# Nanobody variants against an ArnR1-like winged helix-turn-helix protein

The target is an ArnR1-like winged helix-turn-helix domain-containing protein from a Chlamydiota bacterium.

Target sequence: MSQRKKSKEELYLLKLFKLSKSSAMDRYKLGNALGYHTKSVDTIVQTLTKNNFLKKDGDEVYLTELGLSLARSLLHD

Starting nanobody, numbered sequentially along the chain: QVQLVESGGGLVQAGGSLRLSCAASRRTGSIYFMAWFRQAPGKEREFVAKIDWNDGTTTYGDSVKGRFTISRDKGKNTVYLQMDSLKPEDTAVYYCAAVVLRTSSGTYYWSAYWGQGTQVTVSS

Backbone model:
């Protein structure tokens, strides 16, 4: 995989992985760490949830096993 | 549109073996990795095995390590799960998943696709 600009979704997923691995984290606190507005976080979370890379628990999110697999593969590249 | 078709499920006695296959459609594009998950009645979907598509690196869930082997045939866009030393607790619907690199308007992103599942039943 060549070096390329990562999407907001990829950066969000990787930040969650780096900060908490498989543990839950507040979705908006994570978004704030990346400089993302609430509406952007909602869209990102919806997209990642739809693809089963993360799950919601109230205002918190955590990586699924598929999401962890993707994060590890992205870091390996 | 990516389509994943699992096959090879069935009924087998404890201690037996089965081999599952999952073929991805020819229009799949750039597969990043393929994986197997399983779901027993009343339980959440559980990770079984993953294979990275280019270099073949494998990862296994703890409950299947040493008994199951994931492999791939890149030419057929197919992933396999060899299941040996089967136990009644391996009874589940087994799902194939593929994570594919996609592009839209010059932006790269990852999409996950799931098969419909194949039943594996291990009798005691």
């Amino acid at each position: 995989m060549s070096q390329r600009k990562k999407s907001k979704e990829e950066l969000y997923l990787l930040k969650l992985f780096k900060l908490s691995k498989s543990s839950a984290m507040d979705r908006y606190k994570l978004g704030n760490a990346l400089g993302y507005h609430t509406k952007s976080v909602d869209t990102i979370v919806q997209t990642l949830t739809k693809n089963n890379f993360l799950k919601k628990d109230g205002d918190e999110v955590y990586l699924t096993e598929l999401g962890l697999s993707l994060a590890r593969s992205l870091l390996h590249d | 549109q990516v389509q994943l078709v699992e096959s090879g499920g069935g009924l087998v006695q404890a201690g037996g073996s089965l081999r599952l296959s999952c073929a991805a459609s020819r229009r799949t594009g750039s597969i990043y990795f393929m994986a197997w998950f399983r779901q027993a009645p009343g339980k959440e979907r559980e990770f079984v095995a993953k294979i990275d598509w280019n270099d073949g690196t494998t990862t296994y869930g703890d409950s299947v390590k040493g008994r199951f082997t994931i492999s791939r045939d890149k030419g057929k866009n197919t992933v396999y799960l060899q299941m040996d030393s089967l136990k009644p607790e391996d009874t589940a619907v087994y799902y194939c998943a593929a994570v594919v690199l996609r592009t839209s308007s010059g932006t790269y992103y990852w999409s996950a696709y799931w098969g419909q599942g194949t039943q594996v039943t291990v009798s005691s």

All structures and binding effects described here are computed predictions, not experimental measurements.

## 1. Positions 32 and 112

Replacing the binder's tyrosine 32 with isoleucine and alanine 112 with valine gives a variant inferior by the score to the starting baseline. Originally, Tyr32 in CDR1 rests on target Leu70 and hydrogen-bonds to Ser73 and Asp77, while Ala112 in CDR3 meets target Asn51 and Phe53. The variant has no reliable pose, and the two effects cannot be separated.

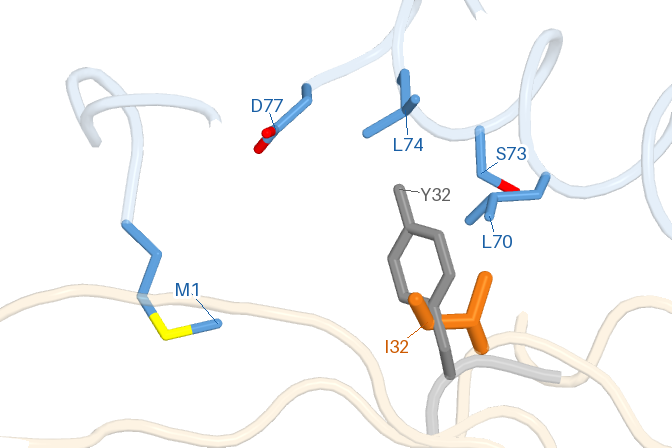
Tyrosine 32 to isoleucine, with the old side chain gray, the new one orange, and target Leu70, Ser73 and Asp77 blue. Dashes in these pictures mark polar contacts in a single prediction; the description keeps to bonds found in a majority of the models.

## 2. Position 110

Changing tryptophan 110 to phenylalanine in CDR3 is far superior by the score and sets a new baseline. The smaller ring gives up a hydrogen bond to target Glu10 but still lies against Glu10, Phe53, Leu70 and Leu74, and adds Arg4. Binder Leu101 also reaches Arg4, and binder Thr57 bonds to target His76. Phenylalanine probably fits this largely hydrophobic patch better.

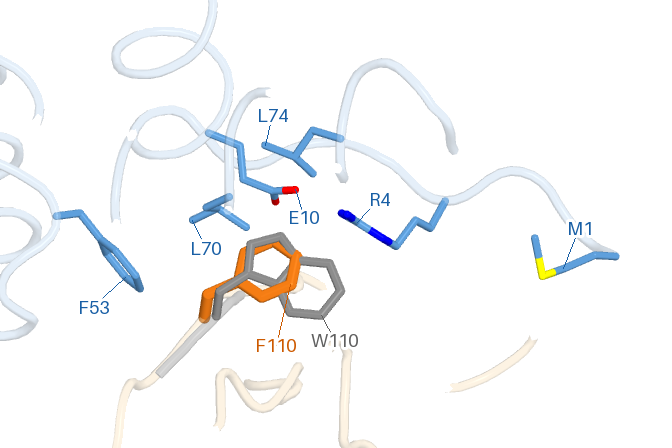
Tryptophan 110 to phenylalanine among target Glu10, Phe53, Leu70 and Leu74.

## 3. Position 50

The replacement of lysine 50 by phenylalanine in CDR2 is inferior by the score. The ring still touches target Ser69 but cannot reproduce lysine's hydrogen bond to Ser73. Binder Asp52 and Asp55 also lose their bonds to target Ser73 and His76, respectively, suggesting that this region needs polar partners.

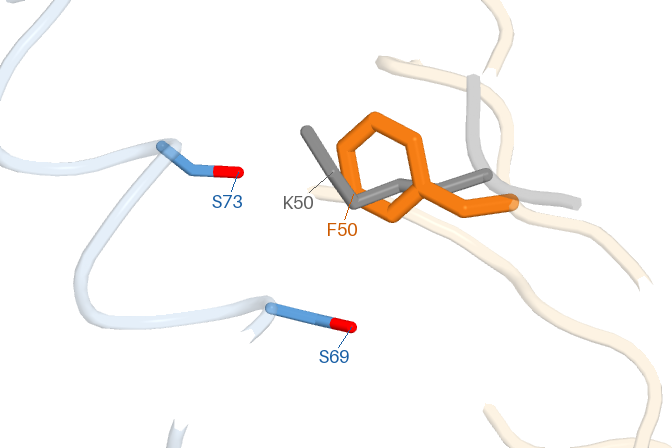
Lysine 50 to phenylalanine beside target Ser69 and Ser73.

## 4. Position 97

With alanine 97 changed to tryptophan at the base of CDR3, the variant is far inferior by the score. Alanine only grazes target Leu66, and tryptophan yields no dependable pose. There is probably too little room for its double ring.

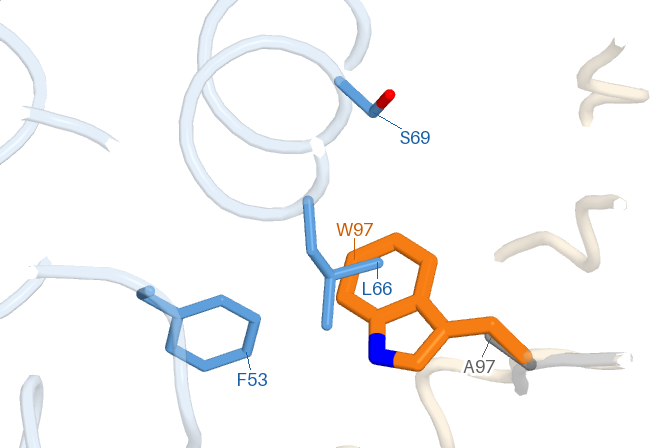
Alanine 97 to tryptophan, superimposed on the baseline pose near target Phe53 and Leu66.

## 5. Positions 32 and 101

Combining tyrosine 32 to arginine with leucine 101 to serine is far inferior by the score. Binder Arg32 forms a salt bridge with target Asp77 and bonds to Ser73, but abandons Leu70 and Leu74 and approaches the like-charged Arg4. In CDR3, Ser101 loses leucine's contact with target Arg4. Binder Lys50 and Asp52 also lose their bonds to target Ser73. Either replacement could be responsible.

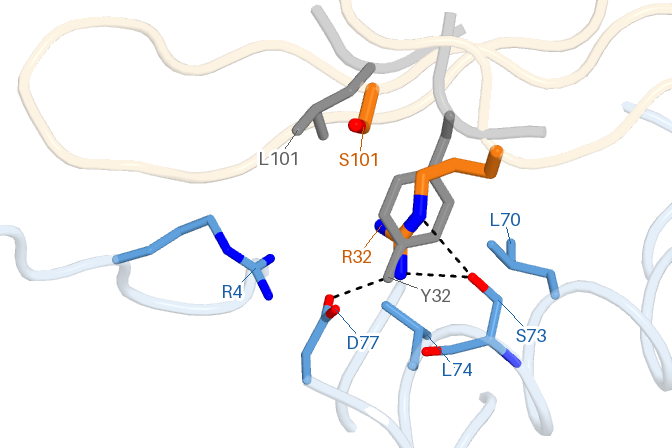
Tyrosine 32 to arginine and leucine 101 to serine near target Arg4, Ser73 and Asp77.

## 6. Position 33

Phenylalanine 33 to asparagine, in CDR1, is far inferior by the score. The baseline ring covers target Leu66, Ser69, Leu70 and Ser73 along one helix face. Asparagine leaves the pose uncertain, plausibly because a small polar amide cannot cover the two leucines.

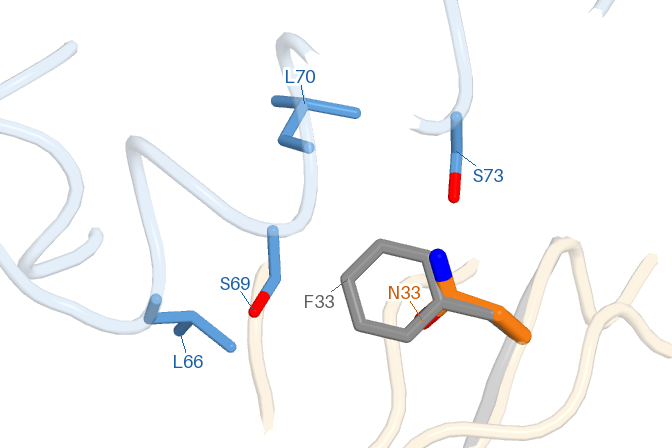
Phenylalanine 33 to asparagine, superimposed on the baseline pose beside target Leu66, Ser69, Leu70 and Ser73.

## 7. Position 32

The variant carrying tyrosine 32 to leucine is far inferior by the score. Tyrosine contacts target Leu70, Ser73, Leu74 and Asp77, whereas leucine gives no trustworthy pose. Hydrophobicity alone appears insufficient, so the flat ring or its hydroxyl may matter.

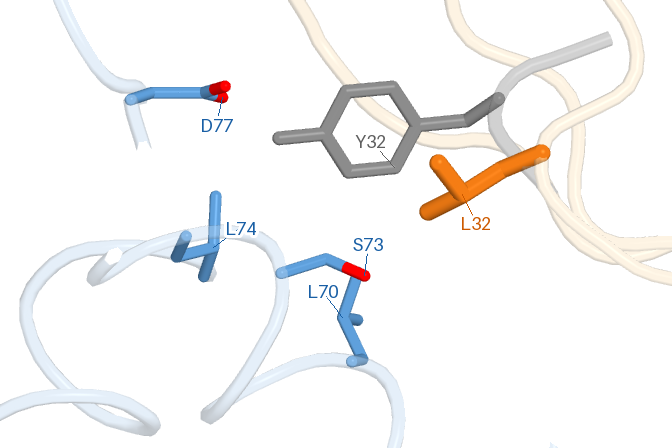
Tyrosine 32 to leucine near target Leu70, Ser73, Leu74 and Asp77.

## 8. Position 110

Changing phenylalanine 110 to threonine is inferior by the score. Threonine hydrogen-bonds to target Glu10 and still touches Phe53 and Leu70, but no longer reaches Arg4 or Leu74. The new bond apparently does not compensate for the smaller nonpolar surface.

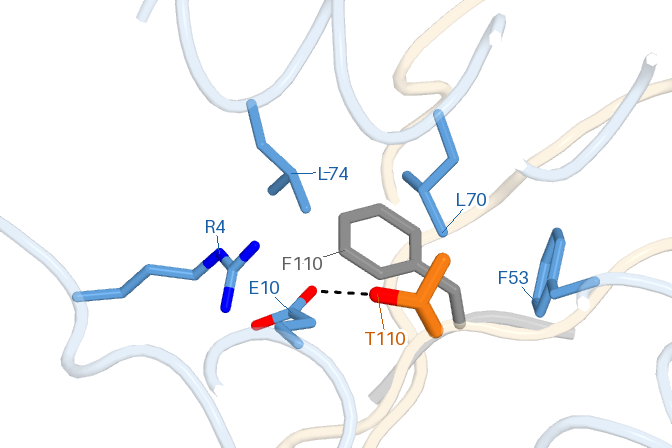
Phenylalanine 110 to threonine among target Glu10, Phe53, Leu70 and Leu74.

## 9. Positions 52 and 112

Together, aspartate 52 to glutamate and alanine 112 to glycine are superior by the score, and both enter the baseline. In CDR2, the longer Glu52 keeps the hydrogen bond to target Ser73 and now lies against Ser73 and His76. Gly112 gives up alanine's packing on target Asn51 and Phe53, but its backbone bonds to both Asn51 and Asn52. Binder Ser111 gains a bond to target Asn51, while binder Thr57 loses its bond to target His76. Glycine may let CDR3 approach more closely, although neither replacement can be credited alone.

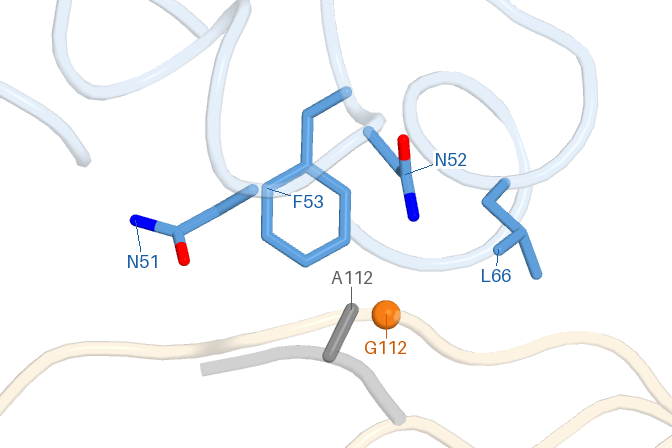
Alanine 112 to glycine beside target Asn51, Asn52 and Phe53.

## 10. Position 111

Serine 111 to threonine, in CDR3, is about equivalent by the score and is not retained. Threonine rests against target Asn51 instead of hydrogen-bonding to it, while the backbone of binder Phe110 picks up a bond to that residue. These changes may offset each other.

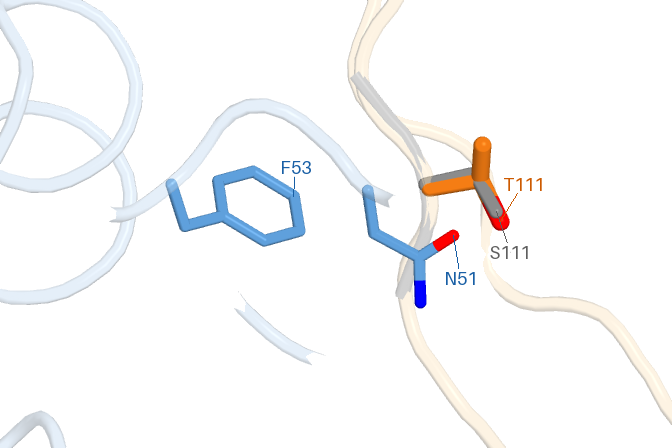
Serine 111 to threonine near target Asn51 and Phe53.

## 11. Positions 101 and 112

Pairing leucine 101 to glycine with glycine 112 to proline is far inferior by the score, and no reliable pose emerges. In the baseline, binder Leu101 only brushes target Arg4, while Gly112 makes backbone bonds to target Asn51 and Asn52. Proline lacks an amide hydrogen and restricts the backbone, making it a plausible cause, but added flexibility at 101 could contribute.

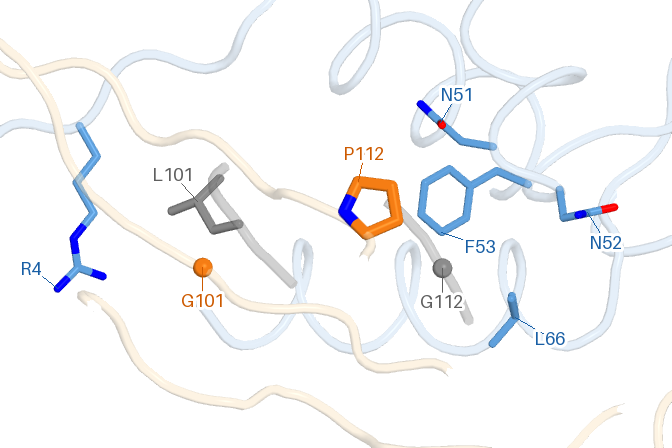
Leucine 101 to glycine and glycine 112 to proline near target Arg4, Asn51 and Asn52.

## 12. Position 99

The replacement of valine 99 by methionine in CDR3 is far inferior by the score. Valine sits against target Phe53 and Leu66, and methionine produces no credible pose. Both are hydrophobic, so the site probably requires valine's compact shape.

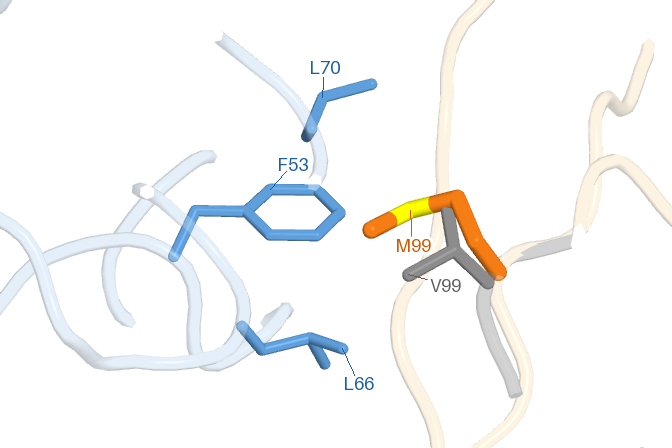
Valine 99 to methionine beside target Phe53, Leu66 and Leu70.

## 13. Positions 97 and 110

A variant with alanine 97 to valine and phenylalanine 110 to leucine is far inferior by the score. Binder Val97 makes firmer contact with target Leu66, but Leu110 keeps only target Glu10 and Leu70, losing Phe53 and Leu74. Binder Gly112 also loses its bonds to target Asn51 and Asn52. Removing the ring may unseat CDR3, though a contribution from valine cannot be excluded.

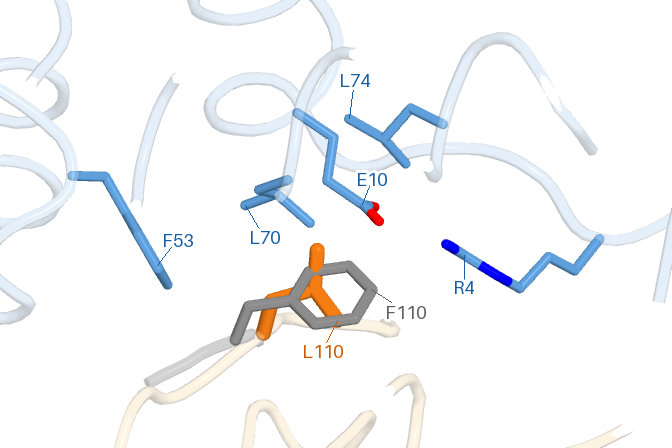
Phenylalanine 110 to leucine among target Glu10, Phe53, Leu70 and Leu74.

## 14. Position 112

Glycine 112 to histidine is far inferior by the score. Glycine's backbone bonds to target Asn51 and Asn52 give way to an uncertain pose. As with valine and proline, a larger residue probably obstructs this close approach.

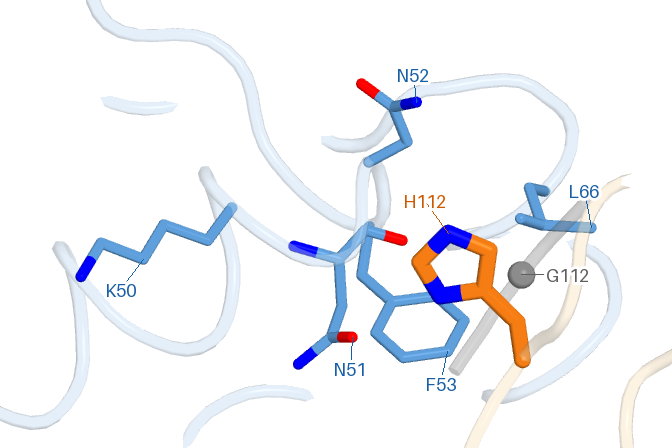
Glycine 112 to histidine near target Asn51, Asn52 and Phe53.

## 15. Position 110

Reverting phenylalanine 110 to tryptophan is inferior by the score. Tryptophan retains target Phe53, Leu70 and Leu74 but loses Glu10, and binder Glu52 and Thr57 no longer rest on target His76. The larger ring may shift the whole nanobody, consistent with variant 2.

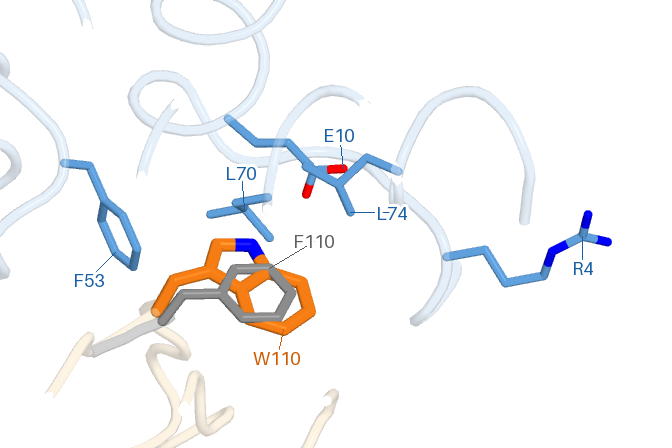
Phenylalanine 110 to tryptophan among target Glu10, Phe53, Leu70 and Leu74.

## 16. Position 33

Adding a hydroxyl, by changing phenylalanine 33 to tyrosine, is far inferior by the score. Tyrosine keeps target Ser69, Leu70 and Ser73, adds Leu66, and hydrogen-bonds to the backbone of Leu66 and Leu70. Binder Glu52 and Thr57 lose contact with target His76. These contacts do not readily explain so large a decline; as with asparagine, burying a polar group here may be costly.

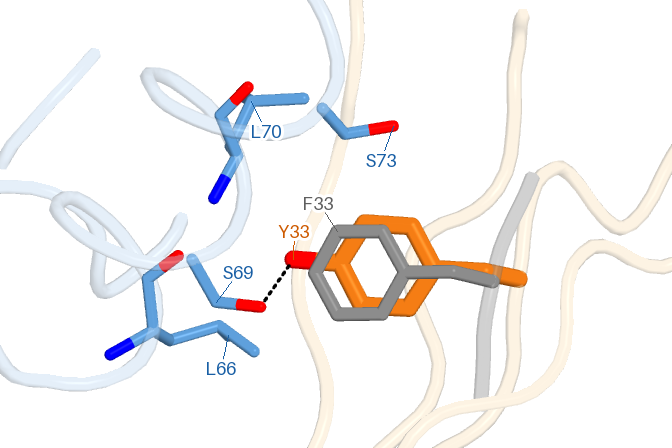
Phenylalanine 33 to tyrosine against target Leu66, Ser69, Leu70 and Ser73.

## 17. Position 32

Tyrosine 32 to phenylalanine is roughly level by the score, so the baseline keeps tyrosine. Phenylalanine remains on target Leu70 and Leu74 but loses the Ser73 contact and the hydrogen bond to Asp77. Given the result with leucine, the aromatic ring appears to matter more than the hydroxyl.

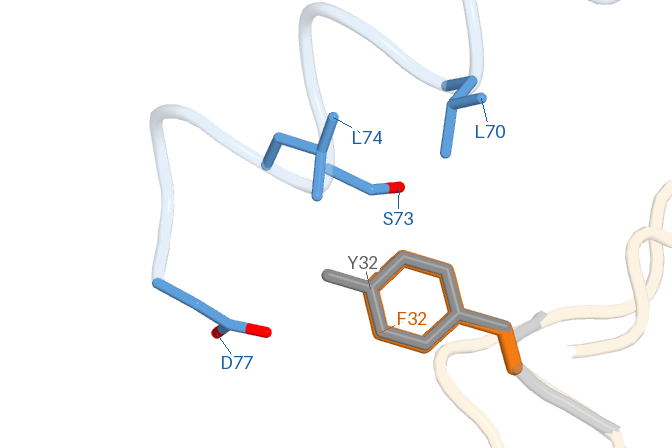
Tyrosine 32 to phenylalanine near target Leu70, Leu74 and Asp77.

## 18. Position 108

Changing tyrosine 108 to arginine in CDR3 is superior by the score and is retained. Tyrosine makes only marginal contact with target Arg4, whereas arginine forms a salt bridge with Glu10 and pairs its backbone with that of Lys5. Binder Thr103 also reaches target Arg4, and binder Phe37 and Ala97 settle on target Leu66. These gains apparently outweigh the nearby positive charge of target Lys6 and some lost packing at Ser73 and His76.

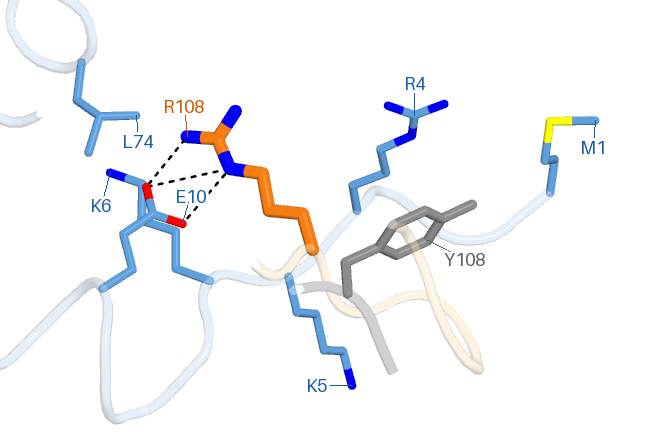
Tyrosine 108 to arginine near target Arg4, Lys5, Lys6 and Glu10.

## What the predictions favor

Variant 18 is the best design, far superior by the score to the start, and its interface is confidently predicted. It carries Glu52, Arg108, Phe110 and Gly112.

Final sequence: QVQLVESGGGLVQAGGSLRLSCAASRRTGSIYFMAWFRQAPGKEREFVAKIEWNDGTTTYGDSVKGRFTISRDKGKNTVYLQMDSLKPEDTAVYYCAAVVLRTSSGTRYFSGYWGQGTQVTVSS

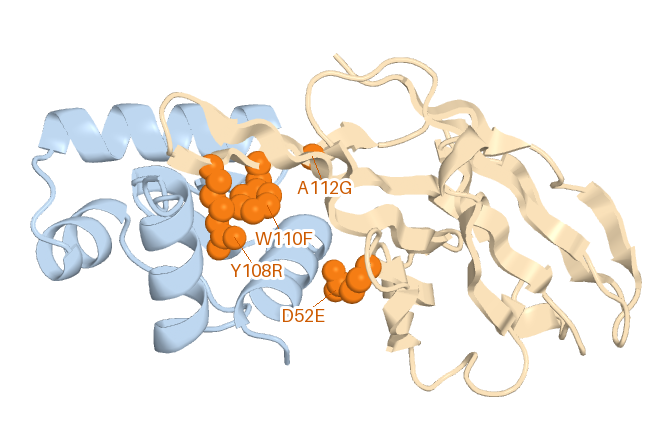
The final complex, with the target pale blue, the binder pale orange and the replaced side chains as orange spheres.

The predictions favor close nonpolar coverage of target Phe53, Leu66, Leu70 and Leu74. Binder positions 33 and 110 do best with phenylalanine, position 32 with tyrosine or phenylalanine, and positions 97 and 99 with compact alanine and valine. Framework Phe37 and Trp114 complete the cover over target Leu66.

Around this core, the favored contacts are polar. Binder Lys50 and Glu52 hydrogen-bond to target Ser73, and Ser111 and the Gly112 backbone engage target Asn51 and Asn52. Binder Arg108 pairs with target Glu10, while the CDR3 backbone bonds to target Lys5.

The predictions argue against bulky or longer residues at binder positions 97, 99 and 112, polar groups at 33, a nonpolar ring at 50, and loss of the ring at 32 or 110. An added hydrogen bond or salt bridge does not appear to make up for disturbing the hydrophobic core.